The target was a plant bHLH transcription factor ACT-like domain-containing protein from Mesangiospermae: MQVSVSSVELEKKRGFRINVSMEKSQPELLTSVLEAFEELGLDVLDADVSCADDTAFRLEALGSSQSEAAERSVDEQMVRHAVLQAIKKCMDGSSI

The starting design was a 63-residue minibinder: NNDGEDEQYQKLLKILDRLLEKLEKKQKGDRNASKEARAKRAKQFKAFLKKLLKAFKKIAKQQ

Computed backbone of the complex, before any changes:
Amino acid sequence: MQVSVSSVELEKKRGFRINVSMEKSQPELLTSVLEAFEELGLDVLDADVSCADDTAFRLEALGSSQSEAAERSVDEQMVRHAVLQAIKKCMDGSSI
Amino acid sequence: NNDGEDEQYQKLLKILDRLLEKLEKKQKGDRNASKEARAKRAKQFKAFLKKLLKAFKKIAKQQ
């Protein structure tokens, strides 16, 4: 499982490029990551999702801050942690 | 279970609807964008949404 985040500038707004790579895919991954972006106050501008070898999951997303207040409160580490937590909940969802 | 997959599909549709509404609100507020530029952005965004739906269905079939 690999999650990387880098900062980008999108039309004078702070944005992030998010890359997710996993060996096992499942439907909950896509919805959980998108929800994490909404909780962080990020607008998803574009995303590419692929499944290599029928099992791998890869997502590259481009998100921007919704407001100047969100720009001041969100950084790369926060985005990475939120995405990781969303993925971990999907992977641990079948446990008690 | 099949009910869980249908729930995730409906959840995805709701998320995509919210993303589209946000785009439309942003384009309404952009006075500098021409009607043609707005139409192109909307077309590109709808194509992006279709890619997400296709990817979801492919992942769900593998399960």

The site spanned a helix and neighbouring strands of the target. Binder helix 1 lay along the target helix, meeting Thr31, Leu34 and the acidic Glu28, Glu35 and Glu38. Binder helix 2 followed the target's strand residues from Val44 to Cys51 and reached Pro27. All structures and outcomes here were computed, not measured.

## Trial 1: Leu12Ile + Phe56Leu

Binder Leu12 rested against target Thr31, and binder Phe56 against target Pro27. Swapping in Leu12Ile + Phe56Leu was predicted to leave a far weaker binder, so the starting design remained the current lead. The variant could not be placed reliably on the target. Altered branching or the missing ring may have spoiled the fit.

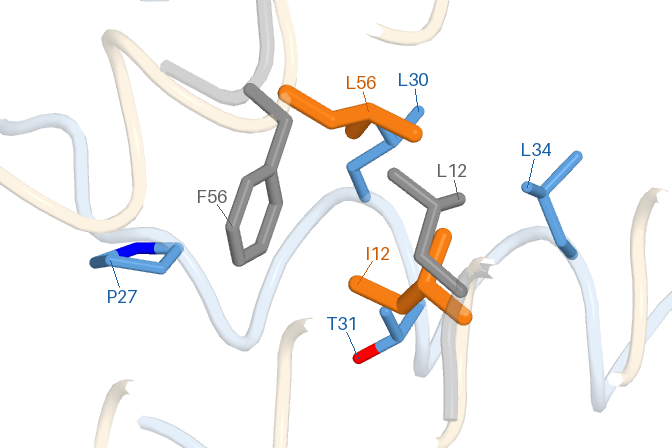
Leu12Ile + Phe56Leu is overlaid on the earlier pose near target Pro27 and Thr31, with old side chains gray, new ones orange and target residues blue. The close-ups each come from a single predicted structure, whose polar contacts are dashed; the text goes by what most predictions agree on, which may be fewer bonds.

## Trial 2: Phe48Met + Leu53Val

Binder Phe48 covered target Val44, Asp46 and Ala47, while binder Leu53 had no lasting contact. With both mutations, predicted affinity increased, and the variant became the current lead. Met48 kept the same partners, and binder Leu52 gained contact with target Ala47. Flexible methionine may have let the helix settle better, although its effect was not isolated.

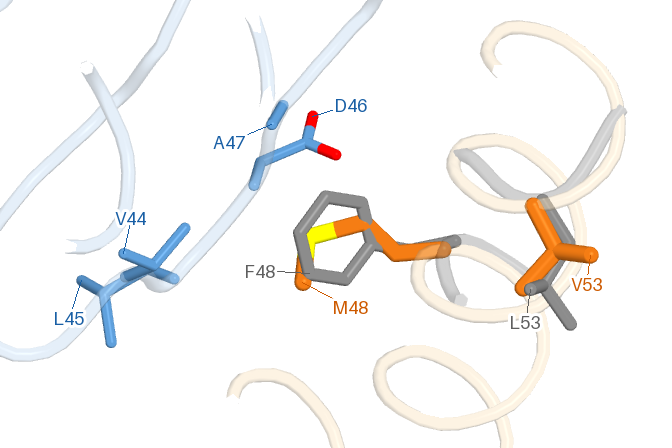
Phe48Met + Leu53Val is shown with target Val44, Asp46 and Ala47.

## Trial 3: Lys11Ala + Met48Trp + Ala55Leu

Binder Lys11 touched target Thr31 and formed a salt bridge with Glu35. Binder Met48 covered the target's Val44 patch, and Ala55 met target Val49. The variant was expected to bind far less tightly than the current lead and was dropped. No dependable binding arrangement emerged, perhaps because a charge pair vanished while larger side chains crowded the strand.

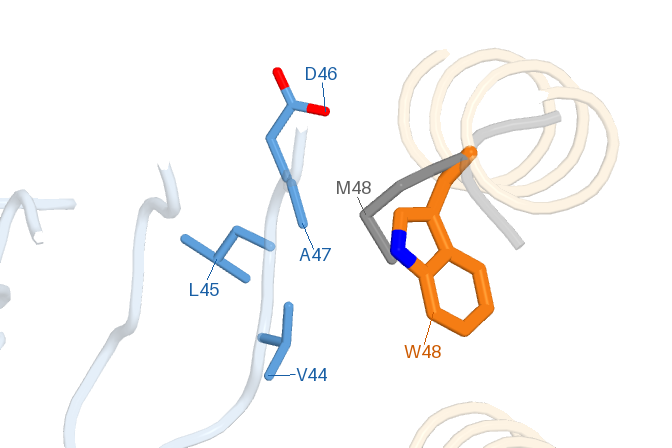
Met48Trp is overlaid on the earlier pose beside target Val44, Asp46 and Ala47.

## Trial 4: Ile15Trp + Leu19Met

Binder Ile15 contacted target Thr31, Leu34 and Glu35, and binder Leu19 contacted target Glu38 and Val44. These swaps left an about equally good predicted binder and were not kept. Trp15 reached target Leu34 and Val44, while Met19 only grazed target Glu38. New packing elsewhere may have offset losses that included binder Lys11's salt bridge.

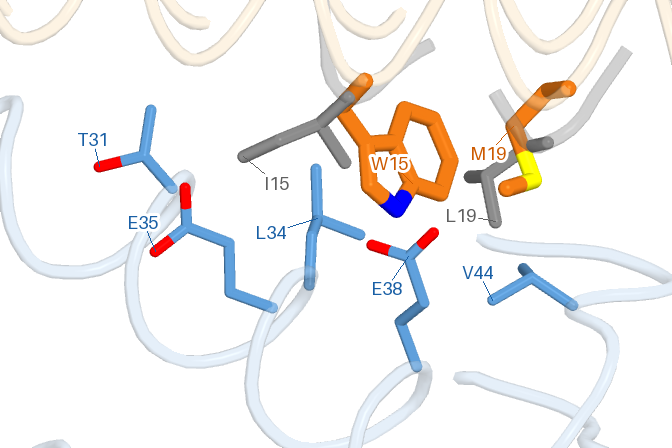
Ile15Trp + Leu19Met is shown with target Leu34, Glu38 and Val44.

## Trial 5: Ile15Phe + Lys51Tyr + Phe56Tyr

In the binder, Ile15 sat on the target helix, Lys51 skimmed target Asp46, Ala47 and Asp48, and Phe56 met target Pro27. On mutation, computed affinity fell sharply, and the current lead stood. The binding geometry was too uncertain for contacts to explain the loss.

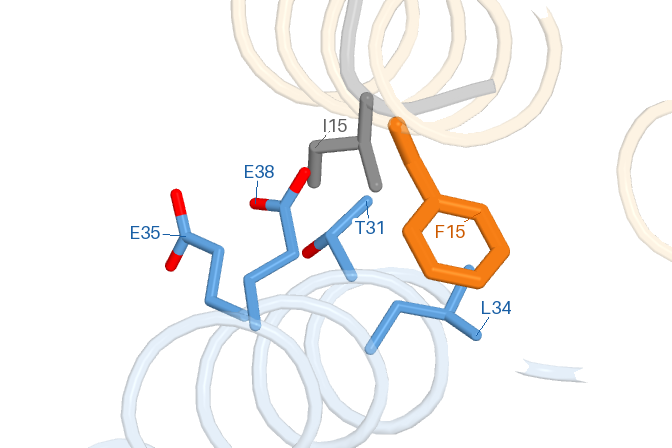
Ile15Phe is overlaid on the earlier pose near target Thr31, Leu34 and Glu35.

## Trial 6: Lys51Trp + Ala55Tyr

Binder Lys51 lay loosely by target Asp46 and Asp48, and binder Ala55 faced target Val49. The double variant was predicted to bind far less tightly and was discarded. It found no reliable position, possibly because large rings did not fit against this strand.

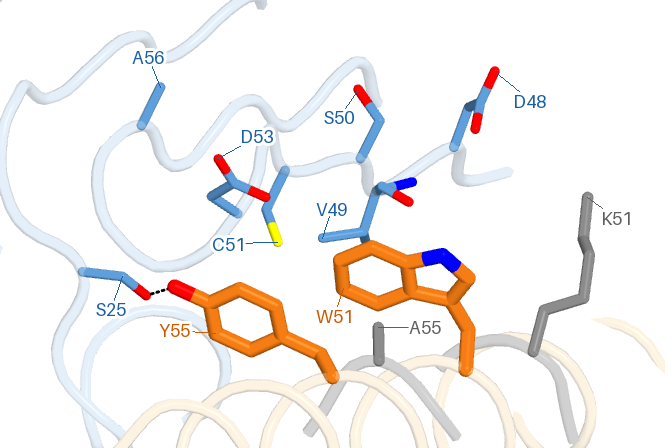
Lys51Trp + Ala55Tyr is shown with target Asp48, Val49 and Cys51.

## Trial 7: Met48Ile + Ile59Tyr

Binder Met48 covered the target's Val44 patch, while binder Ile59 nestled among target Ser25, Gln26, Pro27, Cys51 and Phe57. Swapping both gave a far weaker modelled binder, which was set aside. Its placement was unresolved. Tyrosine may have overfilled the pocket, or branched isoleucine may have fitted poorly at position 48.

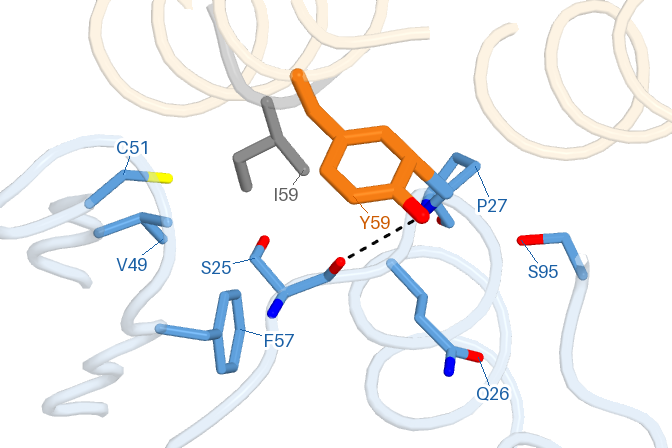
Ile59Tyr is shown with target Ser25, Pro27, Cys51 and Phe57.

## Trial 8: Lys11Leu + Lys22Tyr

Binder Lys11 paired with target Glu35, and binder Lys22 brushed target Glu38, Asp43 and Gln66. With these mutations, predicted affinity decreased, and neither was kept. The binder shifted: Leu11 met target Glu28, while Tyr22 touched target Leu34 and hydrogen-bonded to the Val44 backbone. Binder Gln8 lost its hold on target Glu28 and Thr31. The lysines may have helped align helix 1 on this acidic surface.

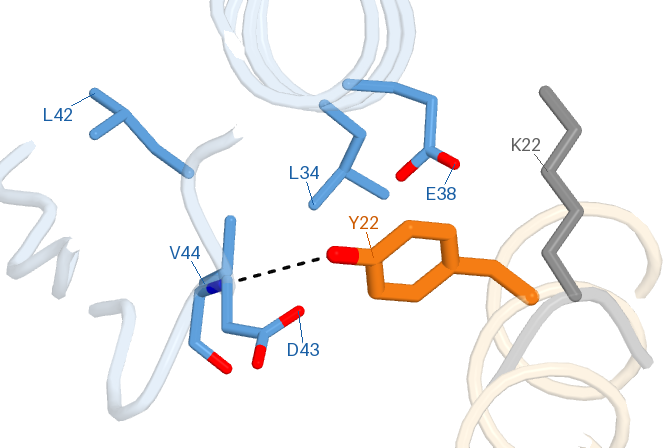
Lys22Tyr is shown near target Leu34 and Val44, with the old binder overlaid on the new pose.

## Trial 9: Leu23Phe + Lys51Arg

Binder Leu23 made no persistent contact, and Lys51 only skimmed target Asp46, Ala47 and Asp48. The variant was expected to bind more tightly and became the current lead. Arg51 formed salt bridges with both aspartates and hydrogen-bonded to the Ala47 backbone, while Phe23 stayed off the interface. Arginine's broad guanidinium group probably suited this acidic strand, although Phe23 could have helped indirectly.

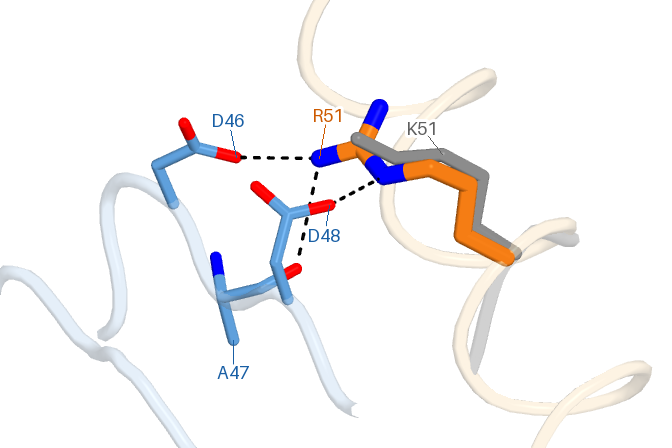
Lys51Arg is shown with target Asp46, Ala47 and Asp48.

## Trial 10: Lys22Arg + Ala60Val

Binder Lys22 grazed target Glu38 and Gln66, and binder Ala60 just reached target Pro27. The swaps gave a stronger predicted binder and were carried forward. Arg22 formed a salt bridge with target Asp43 and leaned on Gln66, while Val60 settled against target Pro27. Either may have helped by firming up a marginal contact.

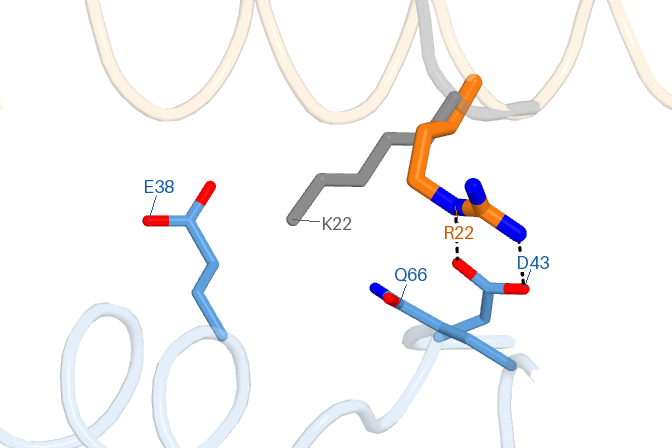
Lys22Arg is shown with target Glu38, Asp43 and Gln66.

## Trial 11: Phe56Trp + Gln62Asp

Binder Phe56 touched target Pro27, and binder Gln62 lay against target Asp54, hydrogen-bonding to its backbone. After mutation, computed affinity stayed about level, and the current lead was retained. Trp56 added a hydrogen bond to the Pro27 backbone, whereas Asp62 nearly lost touch with Asp54. Gain and loss may have cancelled.

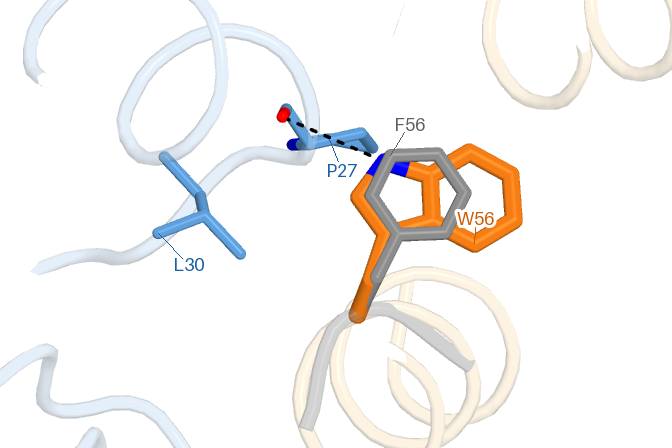
Phe56Trp is shown with target Pro27 and Leu30.

## Trial 12: Gly4Glu + Leu19Met + Gln62Ala

In the binder, Gly4 had no regular partner, Leu19 met target Val44, and Gln62 bonded to the backbone of target Asp54. The variant was predicted to bind more tightly and became the current lead. Glu4 stayed free, and Met19 and Ala62 kept their predecessors' partners, but the hydrogen bond and some packing elsewhere disappeared. The contacts did not explain the gain; greater helix stability was one possibility.

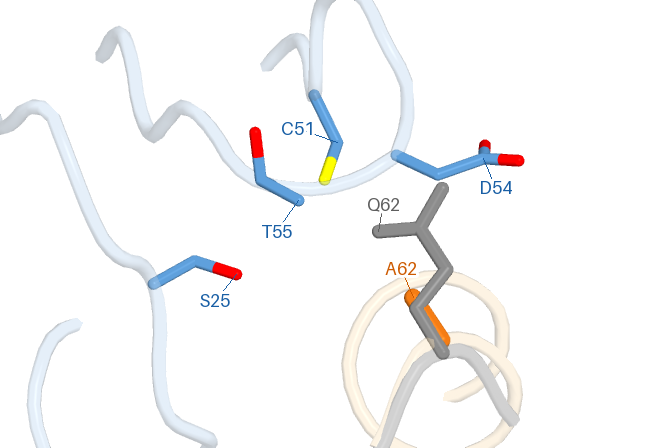
Gln62Ala is shown with target Ser25, Cys51 and Asp54.

## Trial 13: Ile15Tyr + Ala62Arg

Binder Ile15 contacted target Thr31, Leu34 and Glu35, and binder Ala62 touched target Asp54. Swapping both left a weaker predicted binder, which was dropped. Tyr15 traded target Thr31 for Glu38, against which binder Arg22 no longer packed. Arg62 hydrogen-bonded to the target backbone at Ala52 and Asp54. Disturbance along helix 1 may have outweighed those bonds.

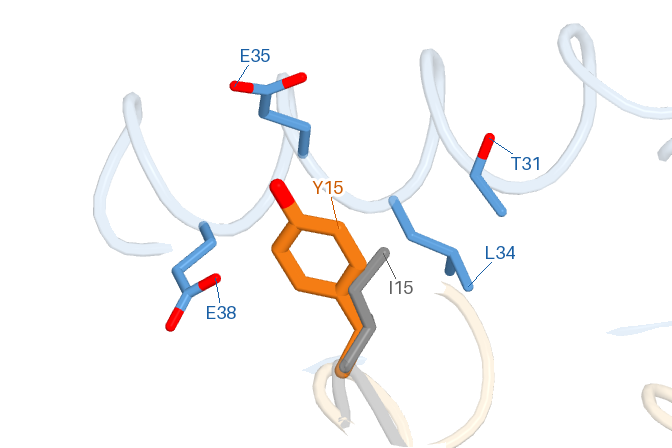
Ile15Tyr is shown with target Thr31, Leu34, Glu35 and Glu38.

## Trial 14: Gln8Met + Ile15Thr + Phe56Pro

Binder Gln8 touched target Glu28 and hydrogen-bonded to Thr31. Binder Ile15 sat on the same target helix, and Phe56 met target Pro27. With these mutations, modelled affinity dropped steeply, and none was kept. Met8 touched target Pro27 and Glu28 without the hydrogen bond, Thr15 retained only target Leu34, and Pro56 lost steady contact. Proline may also have distorted helix 2.

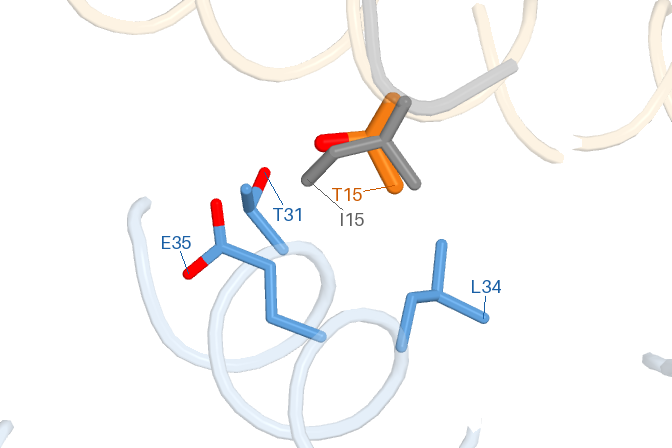
Ile15Thr is shown with target Thr31, Leu34 and Glu35.

## Trial 15: Gln8Ile + Lys26Tyr + Leu52Trp

In the binder, Gln8 bonded to target Thr31, Lys26 paired with target Asp43, and Leu52 brushed target Leu30, Ala47 and Val49. The variant was expected to bind far less tightly and was discarded. Trp52 pressed against target Leu30, Leu34, Ala47, Val49 and Leu59. However, the polar links at positions 8 and 26 vanished, as did binder Arg51's bridge to target Asp48. Added packing apparently could not compensate.

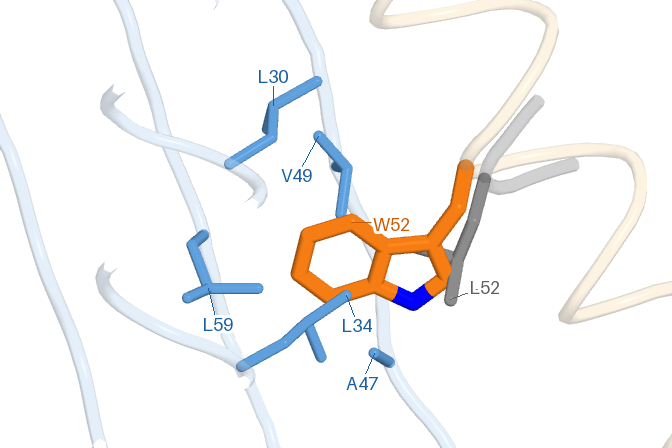
Leu52Trp is shown with target Leu30, Leu34, Ala47, Val49 and Leu59.

## Trial 16: Glu5Asp + Gln27Asn + Lys58Glu

Binder Glu5 and Gln27 had no lasting contacts, and Lys58 grazed target Cys51 and Asp54. The swaps left a stronger predicted binder, which became the current lead. Asp5 just reached target Pro27, while Asn27 and Glu58 had no steady partners. Binder Ile59 regained contact with target Cys51, but these small changes did not clearly explain the gain.

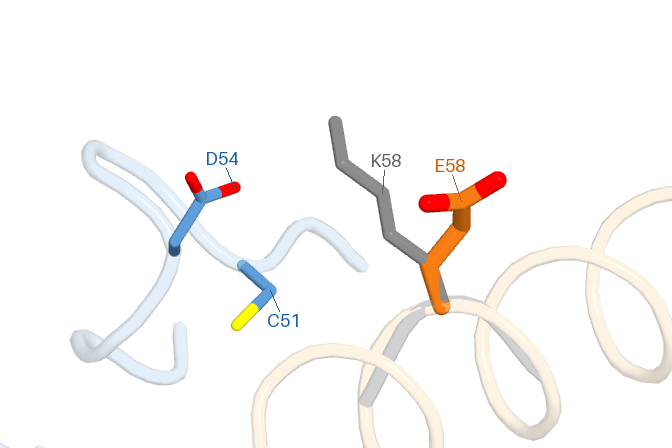
Lys58Glu is shown with target Cys51 and Asp54.

## Trial 17: Lys26Tyr + Val60Glu

Binder Lys26 paired with target Asp43 close to the like-charged target Lys13, and binder Val60 rested on target Pro27. On mutation, predicted affinity decreased, and the current lead stood. Tyr26 only brushed target Glu11 and Lys13, while Glu60 still touched target Pro27. Losing the salt bridge, or setting a charge against proline's nonpolar ring, may have been responsible.

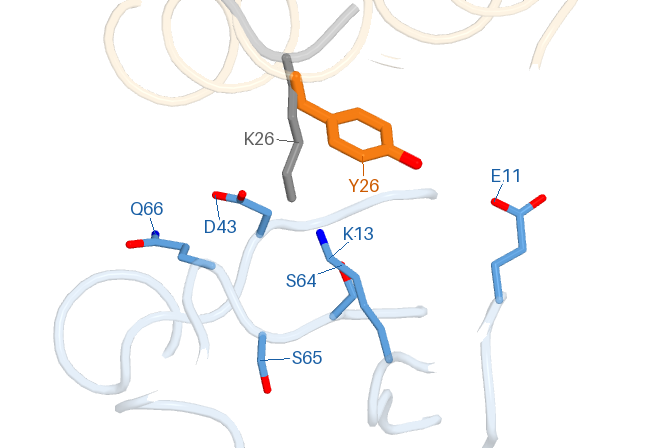
Lys26Tyr is shown with target Glu11, Lys13 and Asp43.

## The final design and its lessons

The best design overall was the lead from trial 16: NNDEDDEQYQKLLKILDRMLERFEKKNKGDRNASKEARAKRAKQFKAMLKRLVKAFKEIVKAQ

It carried Gly4Glu + Glu5Asp + Leu19Met + Lys22Arg + Leu23Phe + Gln27Asn + Phe48Met + Lys51Arg + Leu53Val + Lys58Glu + Ala60Val + Gln62Ala. It was predicted to bind far better than the starting design, with a confidently modelled interface.

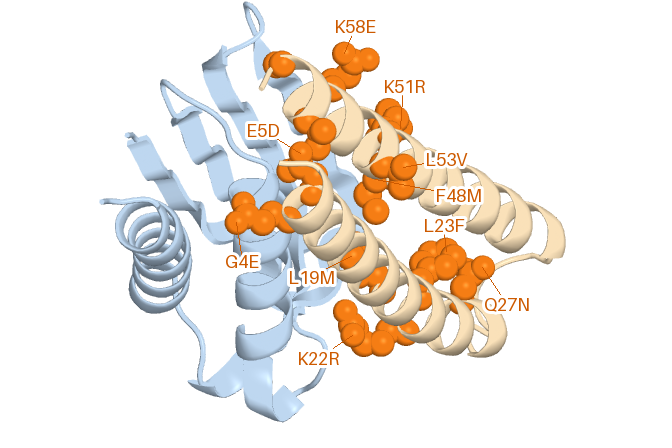
The final complex is shown with the target pale blue, the binder pale orange and side chains that differ from the start as orange spheres.

Because mutations always came in groups, preferences at single positions remained inferences. The predictions favored positive binder side chains facing the target's acids: Lys11 at Glu35, Arg18 at Glu38, Arg22 at Glu38 and Asp43, Lys26 at Asp43, and Arg51 at Asp46. They also favored keeping binder Gln8 as a hydrogen-bonding partner for target Thr31.

For packing, they favored mostly moderate nonpolar side chains. Binder Leu12 and Ile15 lay on the target helix, Met19 and Met48 met target Val44, and a small Ala55 faced target Val49. Binder Phe56, Ile59 and Val60 gathered around target Pro27.

The predictions disfavored variants that removed the charge at binder position 11 or 26, put proline in helix 2, or introduced large rings at positions 51, 52, 55 or 59. Tryptophan was tolerated at positions 15 and 56 but brought no net predicted gain in the combinations tried. Overall, the modelled target favored matched charges and a close fit over added bulk.